Side-chain replacements in a minibinder against an ABM domain-containing protein

The binder covered a mixed surface of the ABM domain-containing protein: hydrophobic strand residues, an adjoining loop bearing methionines and arginines, and nearby helices. All structures and binding outcomes reported here came from computational prediction, and none was measured experimentally.

Target sequence: MYKIRRVYRSKAGEAANLARLVYEQAKIYRDSGHRGEFTVSYNGYTLPGEQNMVILEWQDDKIMSPMRTGNNRPFEGIEAGLKFRPLIESQHIEFFEMIDPATMGDSCFI

Starting binder, 66 residues: GHPFNPSPKIIKEYVQVELDKAEGRSEEEAIAAVKRLEKRMREAGVSERSIEIALYQLEVLLFPGQ

Structure prediction before any mutation:
Amino acid sequence: MYKIRRVYRSKAGEAANLARLVYEQAKIYRDSGHRGEFTVSYNGYTLPGEQNMVILEWQDDKIMSPMRTGNNRPFEGIEAGLKFRPLIESQHIEFFEMIDPATMGDSCFI
Amino acid sequence: GHPFNPSPKIIKEYVQVELDKAEGRSEEEAIAAVKRLEKRMREAGVSERSIEIALYQLEVLLFPGQ
């Protein structure tokens, strides 16, 4: 099981707007069954840390890139992404393996 | 033998080569860059997981709203 994190850096002052639009895209993907539950968090200007940052996270048992043949993204999700593309200054993606305390000893032997 | 799991630096180098070719160009050229990256890494014996990670890293850069 992976936790997958997309990190967006918005244009100055646009973090809340970008976060809302990223949320709307992720909601479309969840509601269609394309992806699971997710969270969207942002730091616009009012908290310590990196400013103009939006973080999207979800969990998946596979890593599959969006443009893979057979990755049937709903059209409404693609359209939602076009709305926020101009607000992005930069982005990257991070991957984490989730710890499973119930099987931790057994995973040493798999 | 075993599938190759390149370091994050090596994955970044694979991605950067294709990014340099495709950035700022047509969607068709961006799609072609993703296909070339997959082919090059597969030919090098890179594991399927490492290929998917590299493709994802390239795709978020070439298709930023996706």
């Amino acid at each position: 099981m992976y936790k997958i994190r997309r990190v967006y850096r918005s244009k100055a002052g646009e973090a809340a707007n970008l976060a809302r639009l990223v949320y709307e895209q992720a909601k479309i993907y969840r509601d269609s069954g394309h992806r699971g539950e997710f969270t969207v968090s942002y730091n616009g200007y009012t908290l310590p840390g990196e400013q103009n940052m939006v973080i999207l996270e979800w969990q998946d048992d596979k890593i599959m890139s969006p443009m893979r043949t057979g990755n049937n993204r709903p059209f409404e999700g693609i359209e939602a992404g076009l709305k926020f593309r101009p607000l992005i200054e930069s982005q990257h993606i991070e991957f984490f393996e989730m710890i499973d305390p119930a099987t931790m000893g057994d995973s040493c032997f798999i | 033998g075993h599938p190759f799991n390149p370091s994050p630096k090596i994955i970044k180098e694979y991605v950067q080569v294709e990014l340099d070719k495709a950035e700022g160009r047509s969607e068709e050229e961006a799609i072609a860059a993703v296909k070339r990256l997959e082919k090059r890494m597969r030919e090098a014996g890179v594991s399927e997981r490492s290929i998917e990670i590299a493709l994802y890293q390239l795709e978020v850069l070439l298709f930023p709203g996706q």

In the starting complex, the binder's third helix laid Ile53, Tyr56 and Val60 against a patch that included target Trp58, Ile63, Ile93 and Phe95. Binder Glu38 and Glu52 formed salt bridges with target Arg68, and the binder's C-terminal loop reached target Arg6, Gln25, Arg73 and Arg85. Each mutant was made from, and compared with, the best design so far.

(1) Arg49Glu/Glu52Leu/Ile53Phe/Tyr56Ala probably left the binder binding the target less tightly. Tyr56 had packed against target Trp58, Met64, Ser65, Pro66, Ile93 and Phe95, whereas alanine only grazed part of that patch. Leu52 could keep neither the salt bridge to target Arg68 nor the hydrogen bond to the Ser65 backbone. These losses plausibly outweighed the new contacts of Glu49 and Phe53 with target Tyr2.

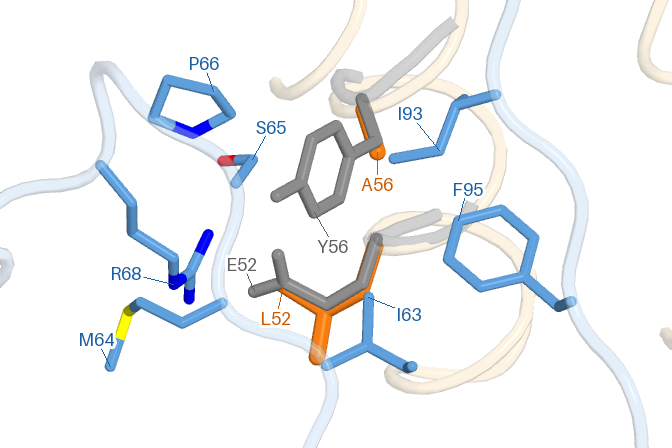
Tyr56Ala and Glu52Leu near target Ile63, Ser65, Arg68, Ile93 and Phe95, with old side chains in gray, new ones in orange and target residues in blue. Each close-up shows one of several predicted models, with close polar atoms joined by dashes; the text counts only contacts that most of the models share.

(2) With Glu23Lys, the binder was predicted to bind the target about equally well. Neither side chain made a steady target contact from this loop position, which likely explained why a charge reversal was tolerated. The starting design was kept.

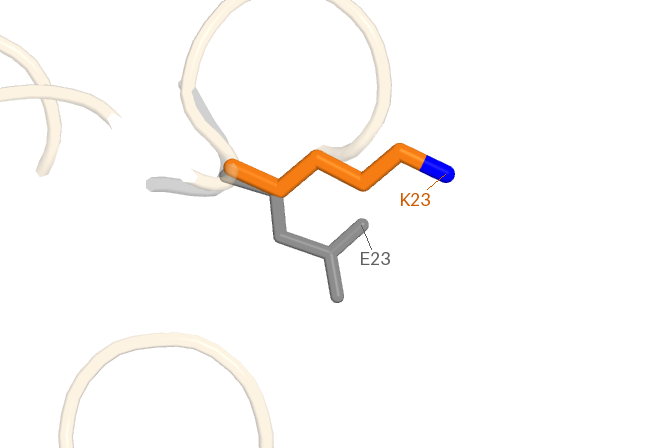
Glu23Lys, with no target residue close enough to be drawn.

(3) For Arg49Gly/Leu55Val, predicted affinity for the target worsened. The mutant could not be placed on the target with confidence. Arg49 had only brushed target Tyr2, Ile63 and Glu97, and Leu55 target Ser65 and Arg68, so lost contacts explained little. Glycine and valine both favor helices less than the residues they replaced and may have destabilized the third helix.

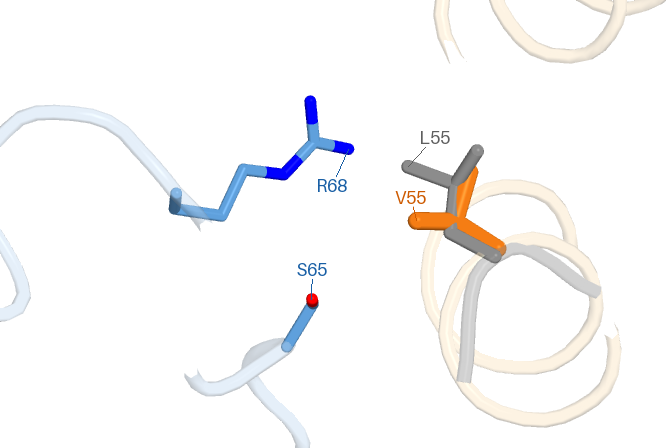
Leu55Val beside target Ser65 and Arg68.

(4) Modeling suggested that, upon Ile53Gln/Tyr56Ile/Glu59Ala/Gln66His, the binder lost much of its affinity. No reliable binding position emerged. The replacements put a polar group where Ile53 had met target Ile63 and Phe95, removed the central aromatic ring, and deleted the carboxylate that had hydrogen-bonded to target Ser65 and Met67. Gln66 had bonded to target Arg6 and Arg73. The individual effects could not be separated.

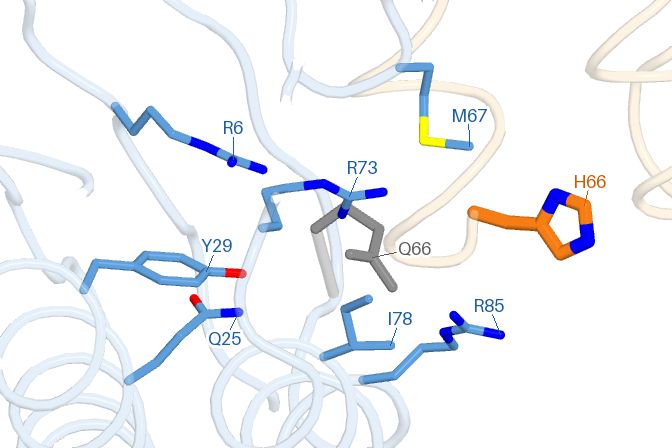
Gln66His, with the mutant laid onto the earlier design's pose, near target Arg6, Gln25, Tyr29, Arg73 and Ile78.

(5) Arg49Glu/Ile53Phe/Gln57Arg/Phe63Leu probably weakened binding. Its placement on the target was uncertain, leaving only the old contacts to interpret. Binder Ile53 had packed on target Ile63 and Phe95, and binder Phe63 on target Met67, while Arg49 and Gln57 had been marginal. Reshaping the hydrophobic side chains may have spoiled their fit.

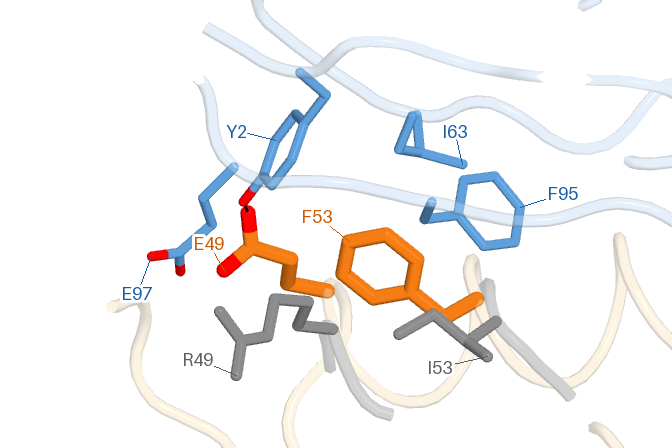
Ile53Phe and Arg49Glu near target Tyr2, Ile63, Phe95 and Glu97.

(6) With Tyr56Trp, the binder was expected to bind the target better. Tryptophan kept the tyrosine's packing against target Trp58, Met64, Ser65, Pro66, Ile93 and Phe95, and added a hydrogen bond to the Met64 backbone. Binder Glu52 also gained packing on target Met64 and a further hydrogen bond to Ser65. The indole seemed to suit this site by combining a broad hydrophobic face with an NH donor. This mutant became the best design so far.

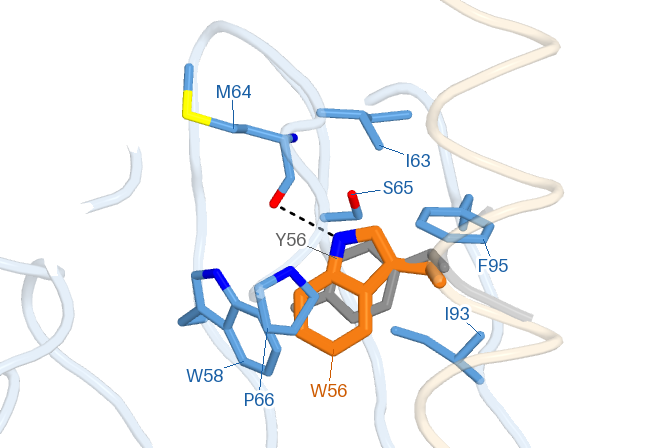
Tyr56Trp among target Trp58, Met64, Ser65, Pro66, Ile93 and Phe95.

(7) For Ile53Val/Leu55Tyr, computed affinity worsened sharply. Val53 still met target Ile63 and Phe95, and Tyr55 packed on target Ser65 and Arg68, which leucine had only skimmed. Binder Glu59 exchanged its hydrogen bonds to target Ser65 and the Met67 backbone for Pro66 packing and a salt bridge with Arg73. A smaller residue on the hydrophobic patch and a bulkier one against the loop may have shifted the helix, although the contacts did not account for so large a loss.

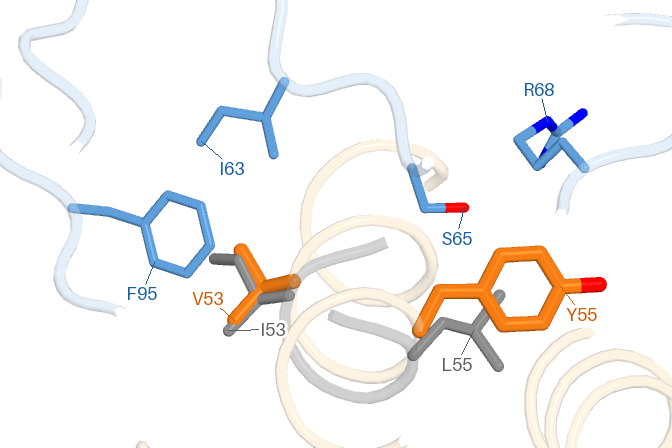
Ile53Val and Leu55Tyr near target Ile63, Ser65, Arg68 and Phe95.

(8) Modeling suggested that, upon Glu59Gln/Phe63Lys, the binder lost affinity. Gln59 packed on target Pro66 and Met67 but lacked the glutamate's hydrogen bonds to Ser65 and the Met67 backbone. Lys63 gave up the phenylalanine's packing on target Met67 and lay near target Arg85, where repulsion was likely. Binder Glu48 also lost a salt bridge with target Arg68.

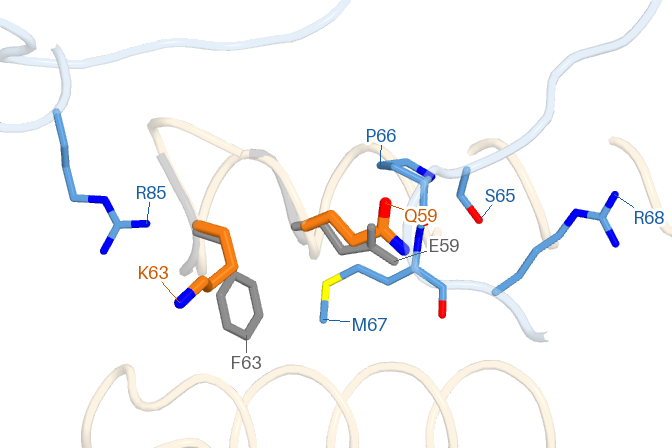
Glu59Gln and Phe63Lys near target Ser65, Pro66, Met67 and Arg85.

(9) Arg49Trp/Pro64Ser probably left the binder binding far less tightly. Trp49 hydrogen-bonded to target Tyr2, on which arginine had packed, and touched target Ile63. Ser64 rested on target Ser90 and Gln91, without the proline's packing on Arg85 or its backbone hydrogen bonds to Arg6 and Gln91. Binder Gln66 also lost its bonds to target Arg6 and Arg73. Proline's rigid ring may have held the C-terminal loop in register, but it was not replaced alone.

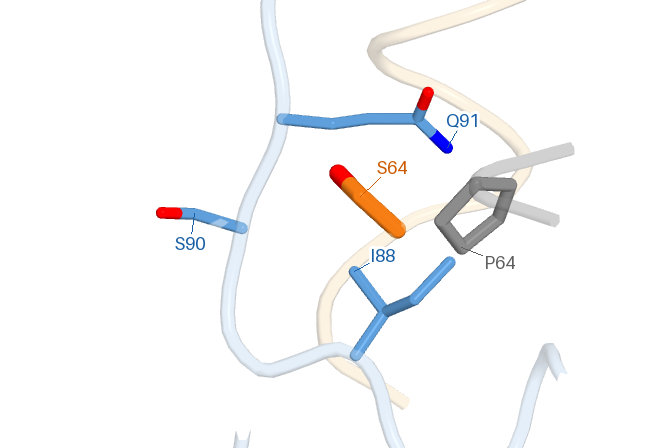
Pro64Ser, with the old binder laid onto the new pose, near target Ile88, Ser90 and Gln91.

(10) With Ile53Phe/Trp56Phe, the binder was predicted to bind worse. Phe53 met target Ile63 and Phe95, as isoleucine had. Phe56 covered much the same patch as tryptophan but had no donor for the target Met64 backbone, and binder Glu52 lost the contacts it had gained in mutant 6. This suggested that an aromatic ring supplied only part of tryptophan's benefit, although Phe53 may have shared in the loss.

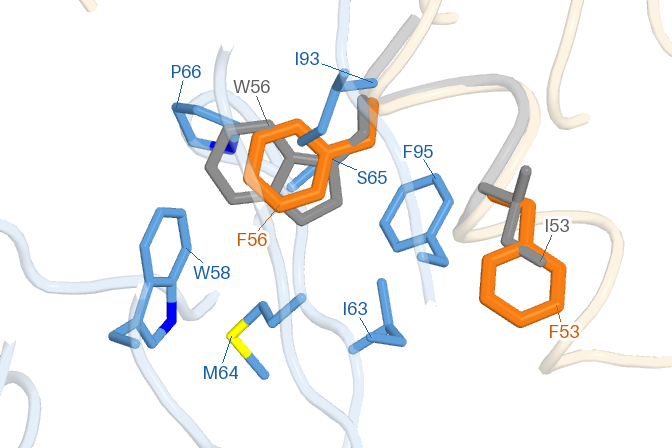
Trp56Phe and Ile53Phe near target Trp58, Ile63, Met64, Ile93 and Phe95.

(11) For Trp56Val/Phe63Val, predicted affinity fell steeply. No dependable complex was obtained. Valine was presumably too short to span the patch from target Trp58 to Phe95 and could not replace the indole's bond to Met64, while the second replacement removed the ring that had rested on target Met67.

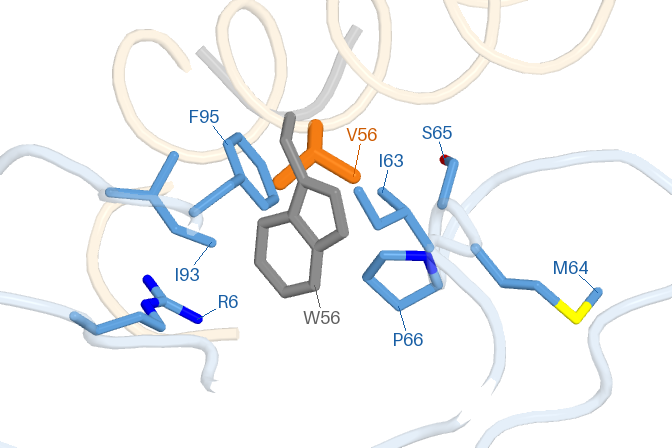
Trp56Val near target Met64, Ser65, Pro66, Ile93 and Phe95.

(12) Modeling suggested that, upon Gln57Glu, the binder retained about the same affinity. Both side chains made only glancing contact with target Ile93. Binder Glu59 lost its hydrogen bond to target Ser65 at no evident cost, so that bond alone was unlikely to explain earlier losses. Mutant 6 remained the best design so far.

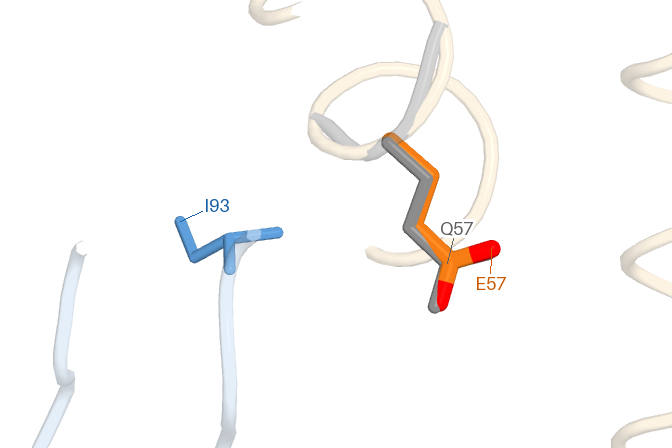
Gln57Glu beside target Ile93.

(13) Lys9Glu/Arg42Glu/Val46Ala/Gln66His probably tightened binding. Arg42 had sat near the like charge of target Arg68, and glutamate turned this into a salt bridge, although binder Glu52 lost its own bridge to that arginine. His66 kept a hydrogen bond to target Arg73, packed on Ile78 and moved its backbone bond from Arg6 to Gln25. Binder positions 9 and 46 made no steady contact, while Ile31 and Val34 gained packing on target Met67.

Charge matching and the histidine ring were both plausible contributors, but neither was isolated. His66 had also appeared in mutant 4, where the accompanying replacements may have masked any benefit. All four replacements were carried forward.

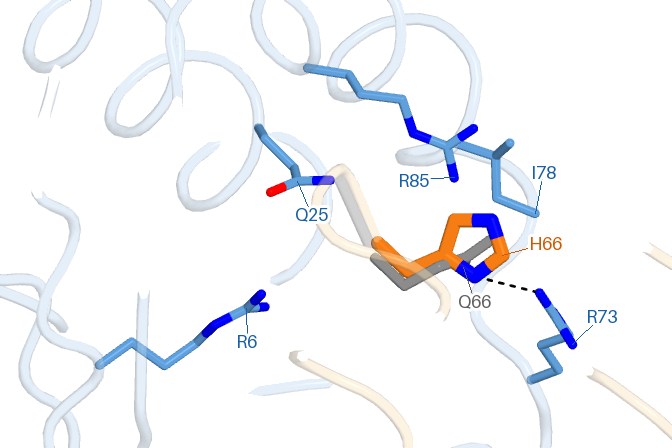
Gln66His near target Arg6, Gln25, Arg73 and Ile78.

(14) With Pro6Met/Glu52Asp, the binder was expected to bind better. Asp52 kept the packing on target Ile63 and Met64 and the hydrogen bond to the Ser65 backbone. It gave up the glutamate's other bonds to Ser65 and Asn71 and restored a salt bridge with Arg68. Binder Leu55 and Val60 gained packing on target Ser65 and Arg6, respectively. The shorter acid may have fitted the loop more closely, but an indirect effect of position 6, which made no steady contact, was not excluded. This mutant became the best design so far.

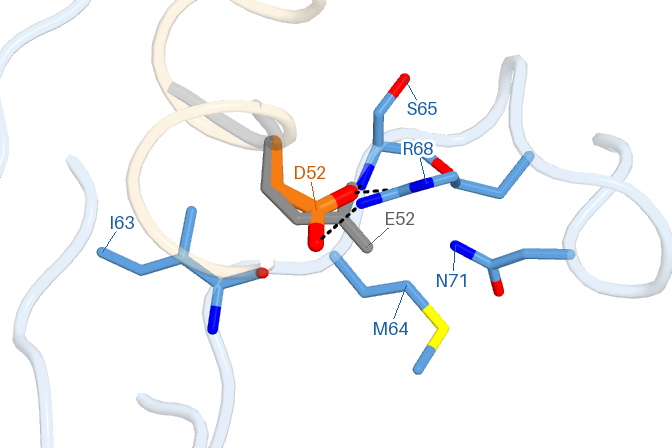
Glu52Asp near target Ile63, Met64, Ser65, Arg68 and Asn71.

(15) For Gly1Gln/His2Pro, computed affinity worsened. Neither N-terminal position made steady contact with the target before or after replacement, so the contacts offered no explanation.

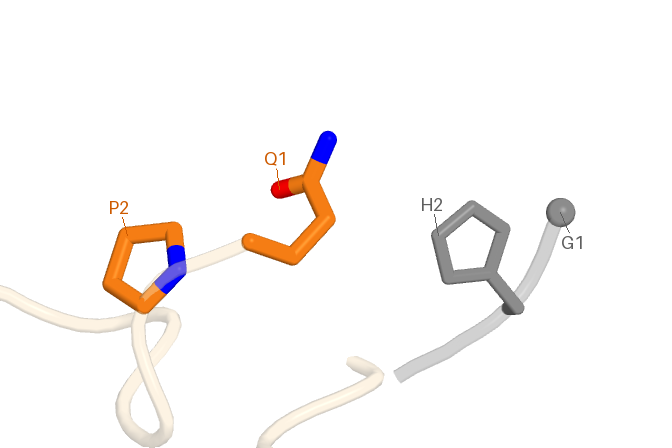
Gly1Gln and His2Pro, with the old binder laid onto the new pose and no target residue close enough to be drawn.

(16) Modeling suggested that, upon Met6Ala/Ile10Thr/Arg49Lys/His66Gln, the binder lost affinity. Binder positions 6 and 10 lay off the interface, and Lys49 packed on target Tyr2, which arginine had brushed. Gln66 still engaged target Arg73 and bonded again to Arg6, but lacked the histidine's Ile78 packing and backbone bonds to Gln25, Tyr29 and Arg73. The result agreed with a preference for histidine here without proving it.

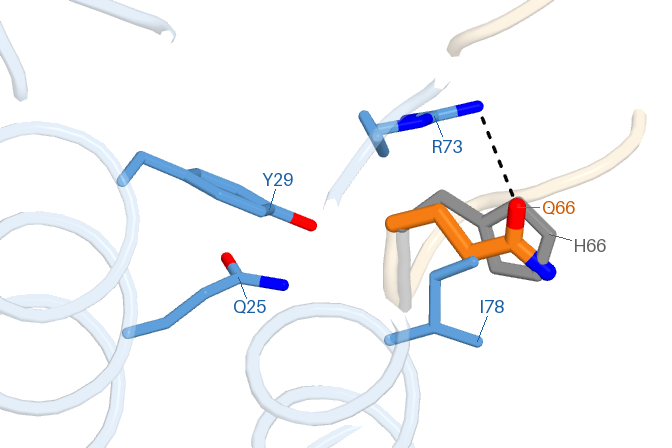
His66Gln near target Gln25, Tyr29, Arg73 and Ile78.

(17) Arg49Tyr/Ile51Val/Ile53Met/Leu55Ile probably left binding much weaker. Tyr49 packed on target Tyr2 and Ile63, Val51 stayed on Arg68, Met53 stayed on Ile63 and Phe95, and Ile55 added Arg68 to its Ser65 contact. Elsewhere, binder Glu48 lost its backbone bond to target Arg68, Val60 left target Arg6, and His66 left target Ile78. The repacked helix may have sat less well, but these shifts explained the size of the loss only in part.

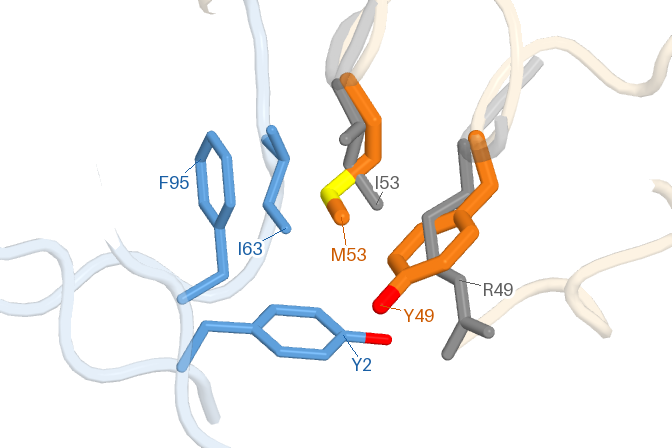
Arg49Tyr and Ile53Met near target Tyr2, Ile63 and Phe95.

(18) With Arg49Asp/Gln57Val/Val60Tyr/Pro64Tyr, the binder was predicted to bind far worse, and its position on the target was unresolved. Arg49 and Gln57 had been peripheral. Val60, however, had nestled against target Arg6, Gln91, His92 and Ile93, and Pro64 against target Arg85, each bonding to Gln91 through its backbone. Tyrosines may have been too bulky to preserve this close approach.

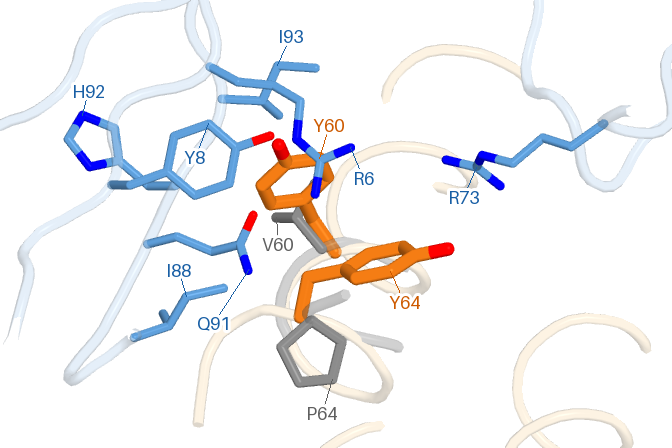
Val60Tyr and Pro64Tyr, with the mutant laid onto the earlier design's pose, near target Arg6, Ile88, Gln91, His92 and Ile93.

Mutant 14 was the best design overall. It carried Pro6Met/Lys9Glu/Arg42Glu/Val46Ala/Glu52Asp/Tyr56Trp/Gln66His, had a confidently modeled interface, and was predicted to bind far better than the starting design.

Final binder: GHPFNMSPEIIKEYVQVELDKAEGRSEEEAIAAVKRLEKRMEEAGASERSIDIALWQLEVLLFPGH

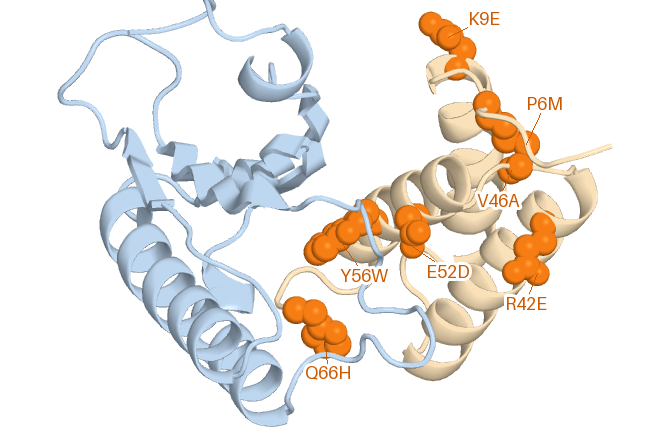
The final complex, with the target in pale blue, the binder in pale orange and side chains that differ from the start as orange spheres.

The predictions favored tryptophan at binder position 56, covering the hydrophobic patch around target Trp58, Ile93 and Phe95 while hydrogen-bonding to the Met64 backbone. This was the only gain traced to a single replacement. Compact hydrophobic residues flanked it, with Ile53 on target Ile63 and Phe95 and Val60 on target Gln91 to Ile93. Around target Arg68 the predictions favored acids: binder Glu38, Glu48 and Asp52 formed the final salt bridges, and Glu42 had replaced a like-charged arginine. In the binder's C-terminal loop they favored keeping Pro64 against target Arg85 and Gln91, with His66 against target Arg73 and Ile78.

The changes to avoid were smaller side chains at binder position 56, loss of the acid at 52, bulk at 60, loss of Pro64, and positive charge near target Arg68 or Arg85. Every mutant that altered binder Arg49, Ile53, Leu55, Glu59 or Phe63 was also predicted to bind less well. All these cautions rested on combined replacements. Only Glu23Lys and Gln57Glu proved neutral in the predictions when tried alone, and distance from the interface did not guarantee tolerance.